Interviewer: The target is the resolvase helix-turn-helix domain protein from the Microgenomates group.

Target sequence: MAYSKSIRKMAVALRQKGYSLSEIAQKLNIAKSTSSSWMINVLLDVEAQQRLKDKKILGQNKAAKVRRNKSQIQNDQDNHDAIYFLSKIRFDSNINLLCCALLYWAEGSKTEARVGFTNSDPKMISSFLYLFRNSFDDIDEKKFRCLVHIHEYHNDEKIKRFWSDTTGIPLTQFLQSYLKPHTSKRKRDGYLGTISIRYYDCRIVRNLKAIYNTLNDHLGV

Starting minibinder sequence: QYLTDKAKSEADEIYDYLYKNFGADAADEFWRRFMAEFAKSEMSEEEQLALLRRVAAEVEAENQ

The predicted pose of the binder on its target:
């Protein structure tokens, strides 16, 4: 598009006052690429440089807010999609056992002849225990033992009560906690330690192992 | 004071052994007794291991 020398002169004057290339393009109704090419050799004084700097900071703050809002909208949509997906899956005893075996393969103790499942995430612990309790119909709740690893700044009684409520395992089945060293560099507010769930049944460990050890062949990989 | 990684590993092995061979009450008593003695004084790793083995032997003998 061909523009008059008068428009170019006005663009240069605006640039010398610290207007951005986008502002100039909009104000004079010219293409941004044209505004950019005309401004290559325009010198800016301290006041013009300061105006551009302030405009840039404002735009950066605005863009950050837009990104946070878009992220929240996407997260809400993903959660809706997941709820719908899960509503179509019937969690029967076969699915419970498969999920239990997969979680145990990822997070369970592989070297002991008893169930050992260790994690710091309450959602992971409660999910594993649900799947475990619904995978085997001969679970004896009195056979669970819990061991918590805490830092010296933790309140042991409060931490054990949280995990007892999370797991449904009575405090009388909690062993005295291990104390973990804490480095002076950080203290994680809200960290509730790590819990190890123990259940003494070698048959269950063998069953879980058999499922995940043969899954590879079943999938044909 | 803290248990070393080696002492933790051995304590877990002893607990599992006592539970398997003598039941939950024996294993729980081992754990309670060991942790009570460990809390009384600072111990080297060698002393921690020695305490573990002594308490294990005591609990095992009581359950024969």

Designer: All structures and binding effects discussed here are computed predictions, not measurements.

Interviewer: The first step changes the binder's first helix: K to R at position 8 and D to Q at position 16. K8 lies against the target's Y178, while D16 forms a salt bridge with its R114 and a hydrogen bond with its Y200. How does this compare with the starting design?

Designer: It probably binds far more weakly, and no reliable complex is predicted. Neutral glutamine cannot keep the salt bridge, which may explain the loss, though either replacement could be responsible.

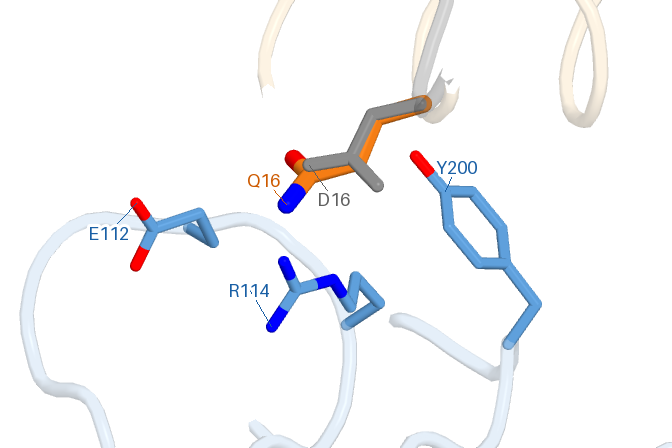
D to Q at position 16, overlaid on the earlier pose, with the old side chain gray, the new one orange, and target residues E112, R114 and Y200 blue. Each close-up shows one of several predicted models, with close polar atoms joined by dashes; some don't hold up in repeat predictions, and the text doesn't count them.

Interviewer: In the binder's second helix, D28 forms a salt bridge with the target's R145. Does D to W at position 28 strengthen binding?

Designer: No, predicted binding weakens greatly, with no dependable placement on the target. Tryptophan is bulky and uncharged, so it presumably fails to replace the attraction to that arginine.

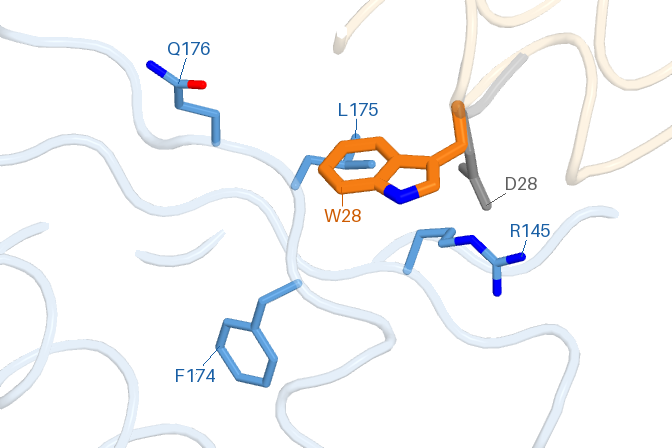
D to W at position 28, overlaid on the earlier pose, near target R145, L175 and Q176.

Interviewer: The binder's D12, in the first helix, pairs with the target's R198. Would D to Y at position 12 leave binding unaffected?

Designer: No, binding is expected to drop steeply, and the pose becomes uncertain. The charge pair is gone, and a large ring may fit poorly where a short polar side chain sat.

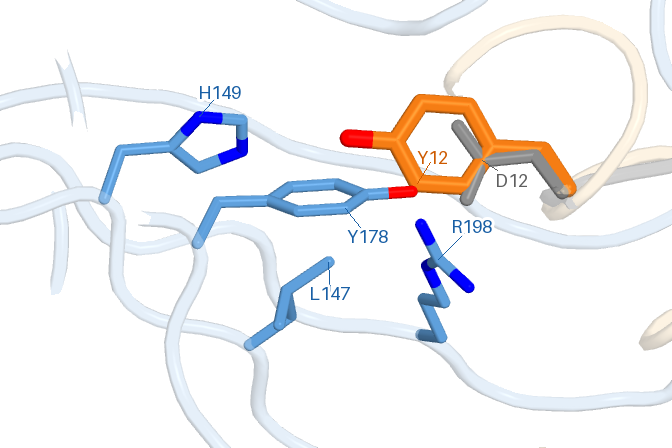
D to Y at position 12, overlaid on the earlier pose, near target L147, Y178 and R198.

Interviewer: Next door, the binder's A11 just grazes the target's Y178. How do you rate A to E at position 11?

Designer: It probably falls far short of the running best, and no convincing complex emerges. So light a contact explains little, but a charge may be costly to bury beside that aromatic ring.

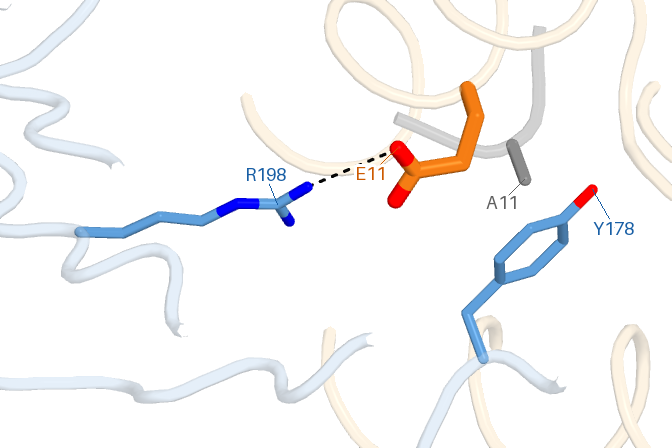
A to E at position 11, near target Y178 and R198.

Interviewer: Take A to G at position 11 with D to L at position 28, the residues that brush the target's Y178 and pair with its R145. Is binding stronger?

Designer: No, it is predicted to be much weaker, without a trustworthy pose. Glycine tends to destabilize helices and leucine cannot form a salt bridge, so both are plausible causes.

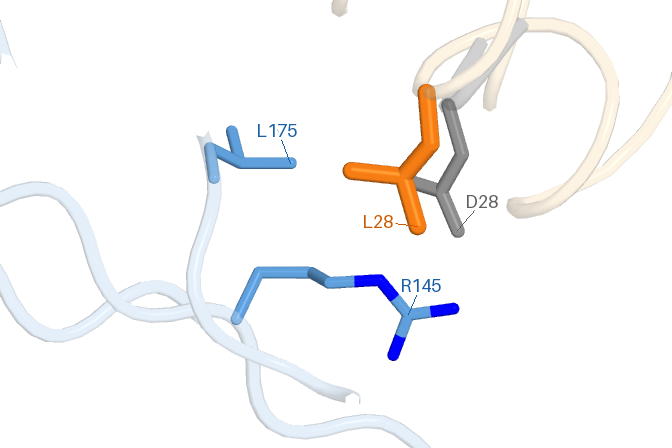
D to L at position 28, overlaid on the earlier pose, near target R145 and L175.

Interviewer: The binder's Y19, in the first helix, rests on the target's Y200. Is binding indifferent to Y to H at position 19?

Designer: No, computed binding falls sharply, and the binder has no well-defined placement. Histidine's smaller, more polar ring probably offers too little packing surface here.

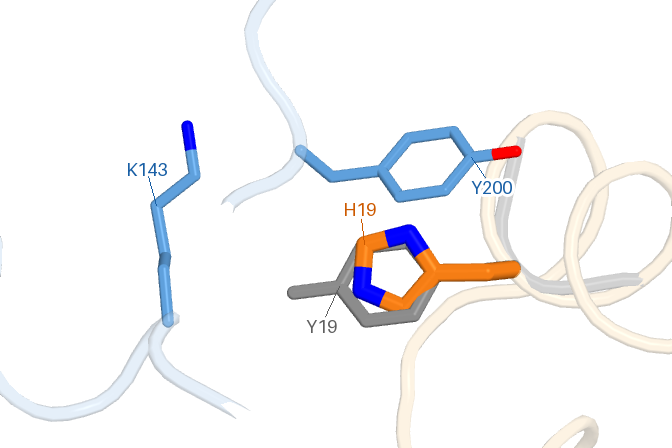
Y to H at position 19, overlaid on the earlier pose, near target K143 and Y200.

Interviewer: Assess Y to I at position 2 with Y to L at position 15. The binder's Y2, in the opening loop, hydrogen-bonds to the target's E152 and lies along L179, K180 and P181. Y15, in the first helix, touches the target's L175.

Designer: The pair probably does far worse than the running best, and its pose is unreliable. Both positions lose an aromatic ring and a hydroxyl, and I cannot separate their effects.

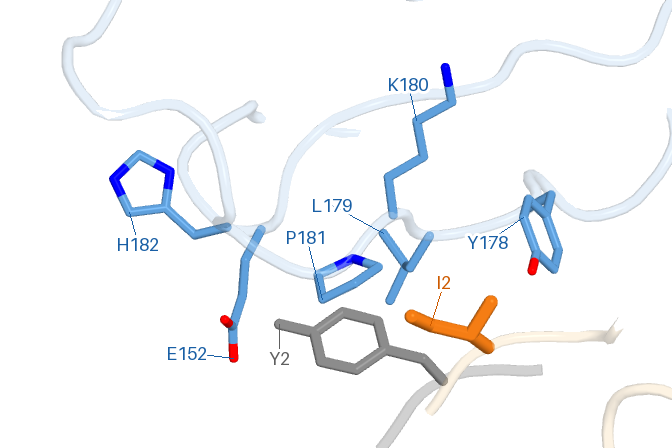
Y to I at position 2, near target E152, L179, K180 and P181.

Interviewer: Consider A to L at position 11 with M to F at position 35. A11 skims the target's Y178, and M35, in the second helix, leans on its Q176. Does binding increase?

Designer: Yes, much stronger binding is predicted, and this becomes the running best. L11 now packs against Y178, while F35 keeps Q176 and also reaches Y178. More nonpolar surface around that tyrosine likely helps, though neither replacement can take the credit alone.

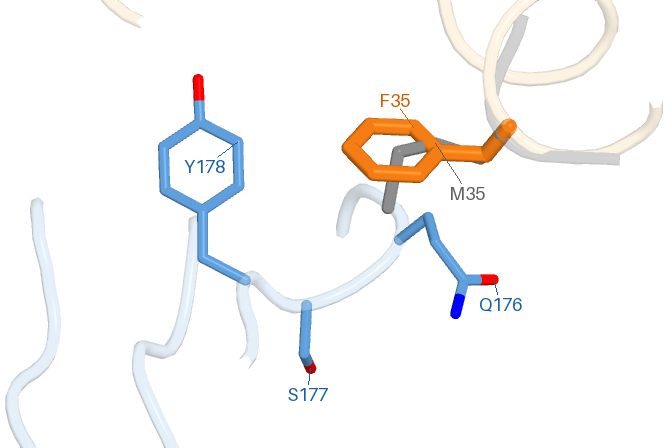
M to F at position 35, near target Q176, S177 and Y178.

Interviewer: On that design, would Y to W at position 2 with D to V at position 28 leave binding unchanged? Y2 contacts the target's E152 and L179 through P181, and D28 pairs with its R145.

Designer: No, expected binding drops heavily, and the complex is poorly defined. Every removal of D28 so far goes badly, which makes the lost salt bridge a suspect, but tryptophan could contribute.

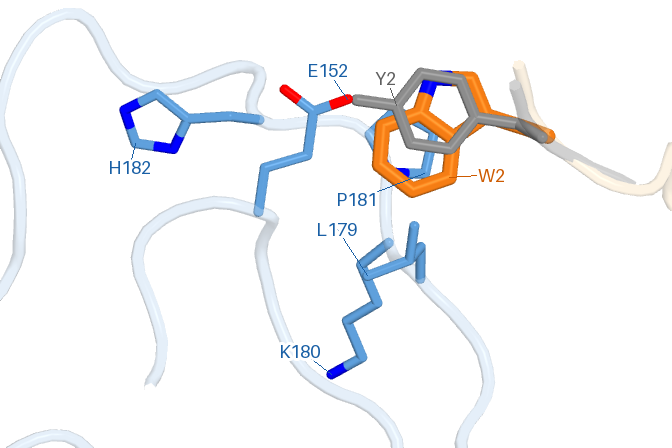
Y to W at position 2, overlaid on the earlier pose, near target E152, L179 and P181.

Interviewer: Evaluate D to G at position 12 with D to E at position 16. D12 now bonds to the target's Y178 as well as R198, and D16 engages its A113, R114 and Y200.

Designer: This probably trails the running best by a wide margin, with no credible pose. Glycine gives up the side-chain bonds and may loosen the helix. Glutamate keeps the charge, but its extra length could misplace it.

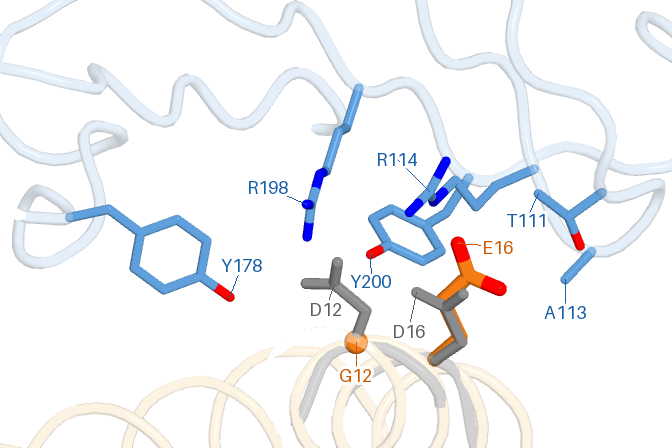
D to G at position 12 and D to E at position 16, overlaid on the earlier pose, near target R114, Y178, R198 and Y200.

Interviewer: The binder's W31, in the second helix, covers the target's L147, L175, Q176 and Y178, and hydrogen-bonds to the Q176 backbone. Does W to N at position 31 give tighter binding?

Designer: Yes, predicted binding improves, and the replacement joins the running best. N31 keeps the backbone bond and the L175 contact while shedding the other packing. The contacts don't explain the gain, though a smaller residue might ease crowding near L11 and F35.

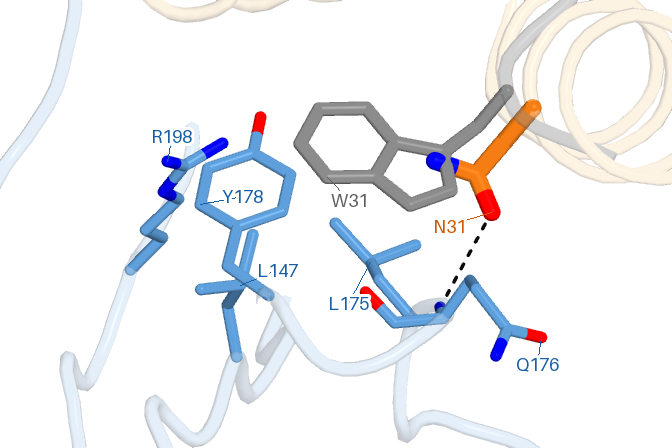
W to N at position 31, near target L147, L175, Q176 and Y178.

Interviewer: Would Y to V at position 15 with D to Q at position 16 make no difference? Y15 now hydrogen-bonds to the target's R145 and touches L175 and Y200, while D16 holds its R114 and Y200.

Designer: No, modelled binding declines severely, leaving the pose in doubt. Valine lacks tyrosine's reach and hydroxyl, and glutamine lacks aspartate's charge. Either loss could matter.

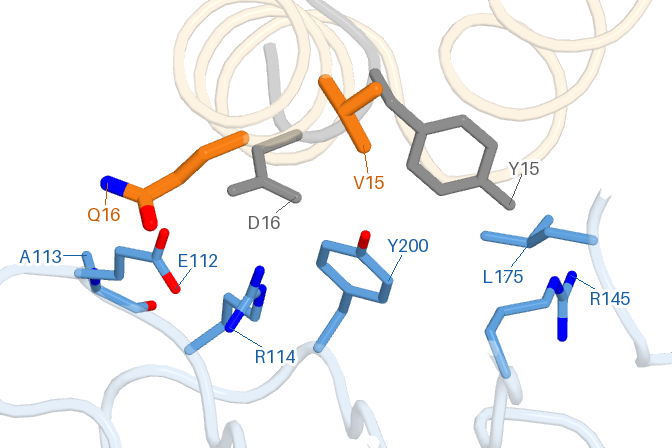
Y to V at position 15 and D to Q at position 16, near target R114, R145, L175 and Y200.

Interviewer: How does Y to W at position 19 compare with the running best, where Y19 sits against the target's Y200?

Designer: It probably outperforms it, and is carried forward. W19 keeps Y200 and adds packing on the target's K143 and R145. Given the histidine result, this site seems to favor a broad ring, which can lie along the long side chains of lysine and arginine.

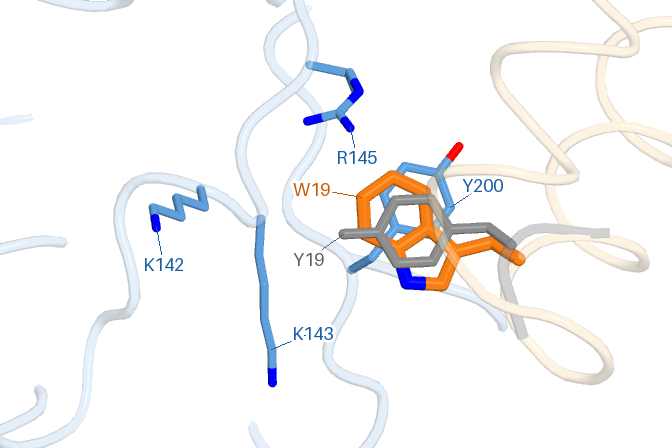
Y to W at position 19, near target K143, R145 and Y200.

Interviewer: Does Y to W at position 2, by itself, strengthen binding? Y2 still hydrogen-bonds to the target's E152 and packs there and along L179 through P181.

Designer: No, predicted binding about matches the running best, so Y2 stays. W2 retains L179 and P181 but loses E152 and K180, suggesting the hydrogen bond is dispensable when a large ring remains. That also points toward D to V at position 28 as the earlier problem, although the background differs.

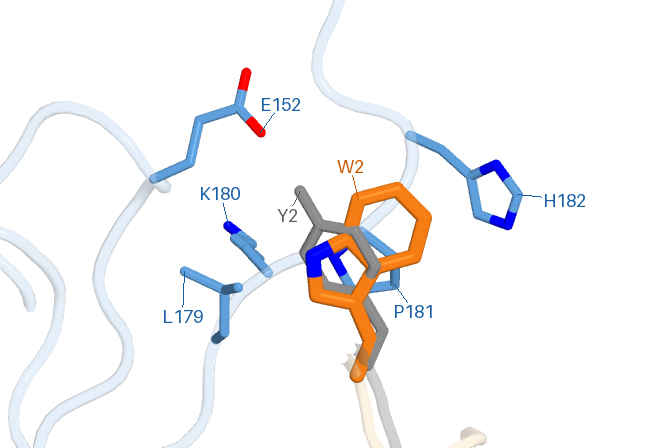
Y to W at position 2, near target E152, L179, K180 and P181.

Interviewer: Is it true that D to T at position 12 leaves binding unaffected? D12 has its hydrogen bond to the target's Y178 and salt bridge to R198.

Designer: Yes, essentially so in the prediction, and D12 stays. T12 hydrogen-bonds to R198, while the Y178 bond disappears, as does the contact between the binder's D16 and the target's A113. A short polar side chain apparently suffices, even without charge.

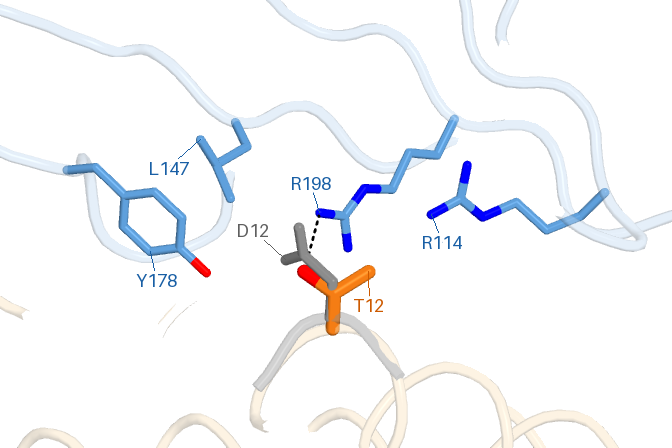
D to T at position 12, near target Y178 and R198.

Interviewer: Evaluate D to E at position 12 with Y to W at position 15. D12 bonds to the target's Y178 and R198, and Y15 bonds to its R145 while touching L175 and Y200.

Designer: The pair probably performs far below the running best, which stands. E12 keeps the salt bridge and W15 packs on R145, L175 and Y200, but the hydrogen bonds to Y178 and R145 vanish, and D16 loses A113. Threonine tolerates the Y178 and A113 losses, so the missing R145 bond or the added bulk at either position seems the likelier cause.

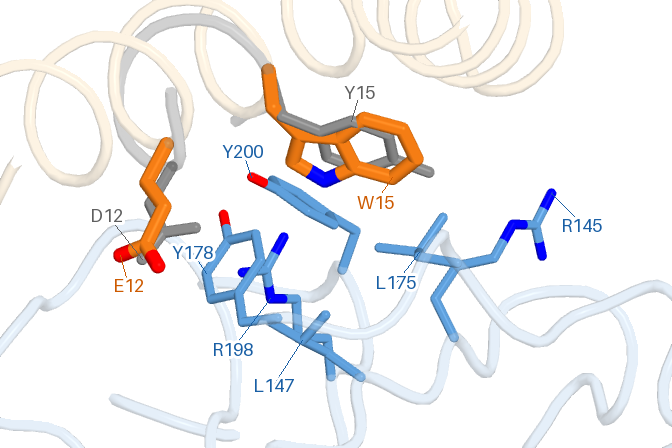
D to E at position 12 and Y to W at position 15, near target R145, Y178, R198 and Y200.

Interviewer: Which design is best overall?

Designer: The one carrying A to L at position 11, Y to W at position 19, W to N at position 31 and M to F at position 35. It is predicted to bind far better than the start, with a confidently modelled interface.

Final sequence: QYLTDKAKSELDEIYDYLWKNFGADAADEFNRRFFAEFAKSEMSEEEQLALLRRVAAEVEAENQ

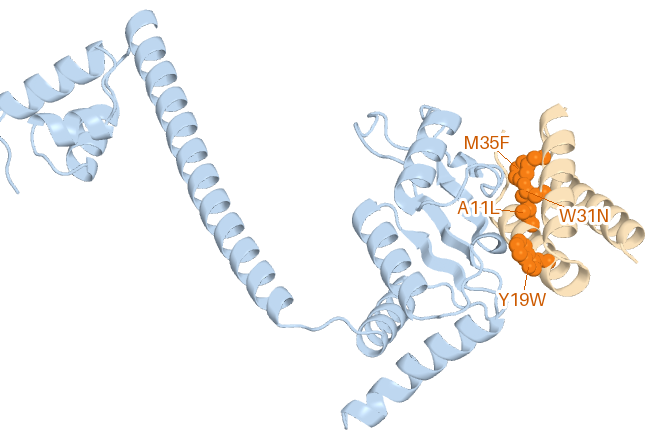
The whole final complex, with the target pale blue, the binder pale orange, and side chains that differ from the start as orange spheres.

Interviewer: What does this target want from a binder?

Designer: The predictions favor short polar side chains facing its arginines: aspartate at binder position 16 for R114, aspartate at 28 for R145, and aspartate or threonine at 12 for R198. They also favor aromatic packing: tryptophan at 19 against K143, R145 and Y200, tyrosine at 15 bonding to R145, and tyrosine or tryptophan at 2 along L179 and P181.

The target's Y178 is met by the binder's L3, K8 and F35, with phenylalanine favored as a pair with leucine at 11. Asparagine is preferred to tryptophan at 31, although neither L11 nor N31 is among the final model's main contacts.

The predictions argue against glutamate at 11, tyrosine at 12, histidine at 19 and hydrophobic residues at 28. Glycine in the first helix and replacements at 8, 15 or 16 also look risky, though that evidence comes only from paired changes.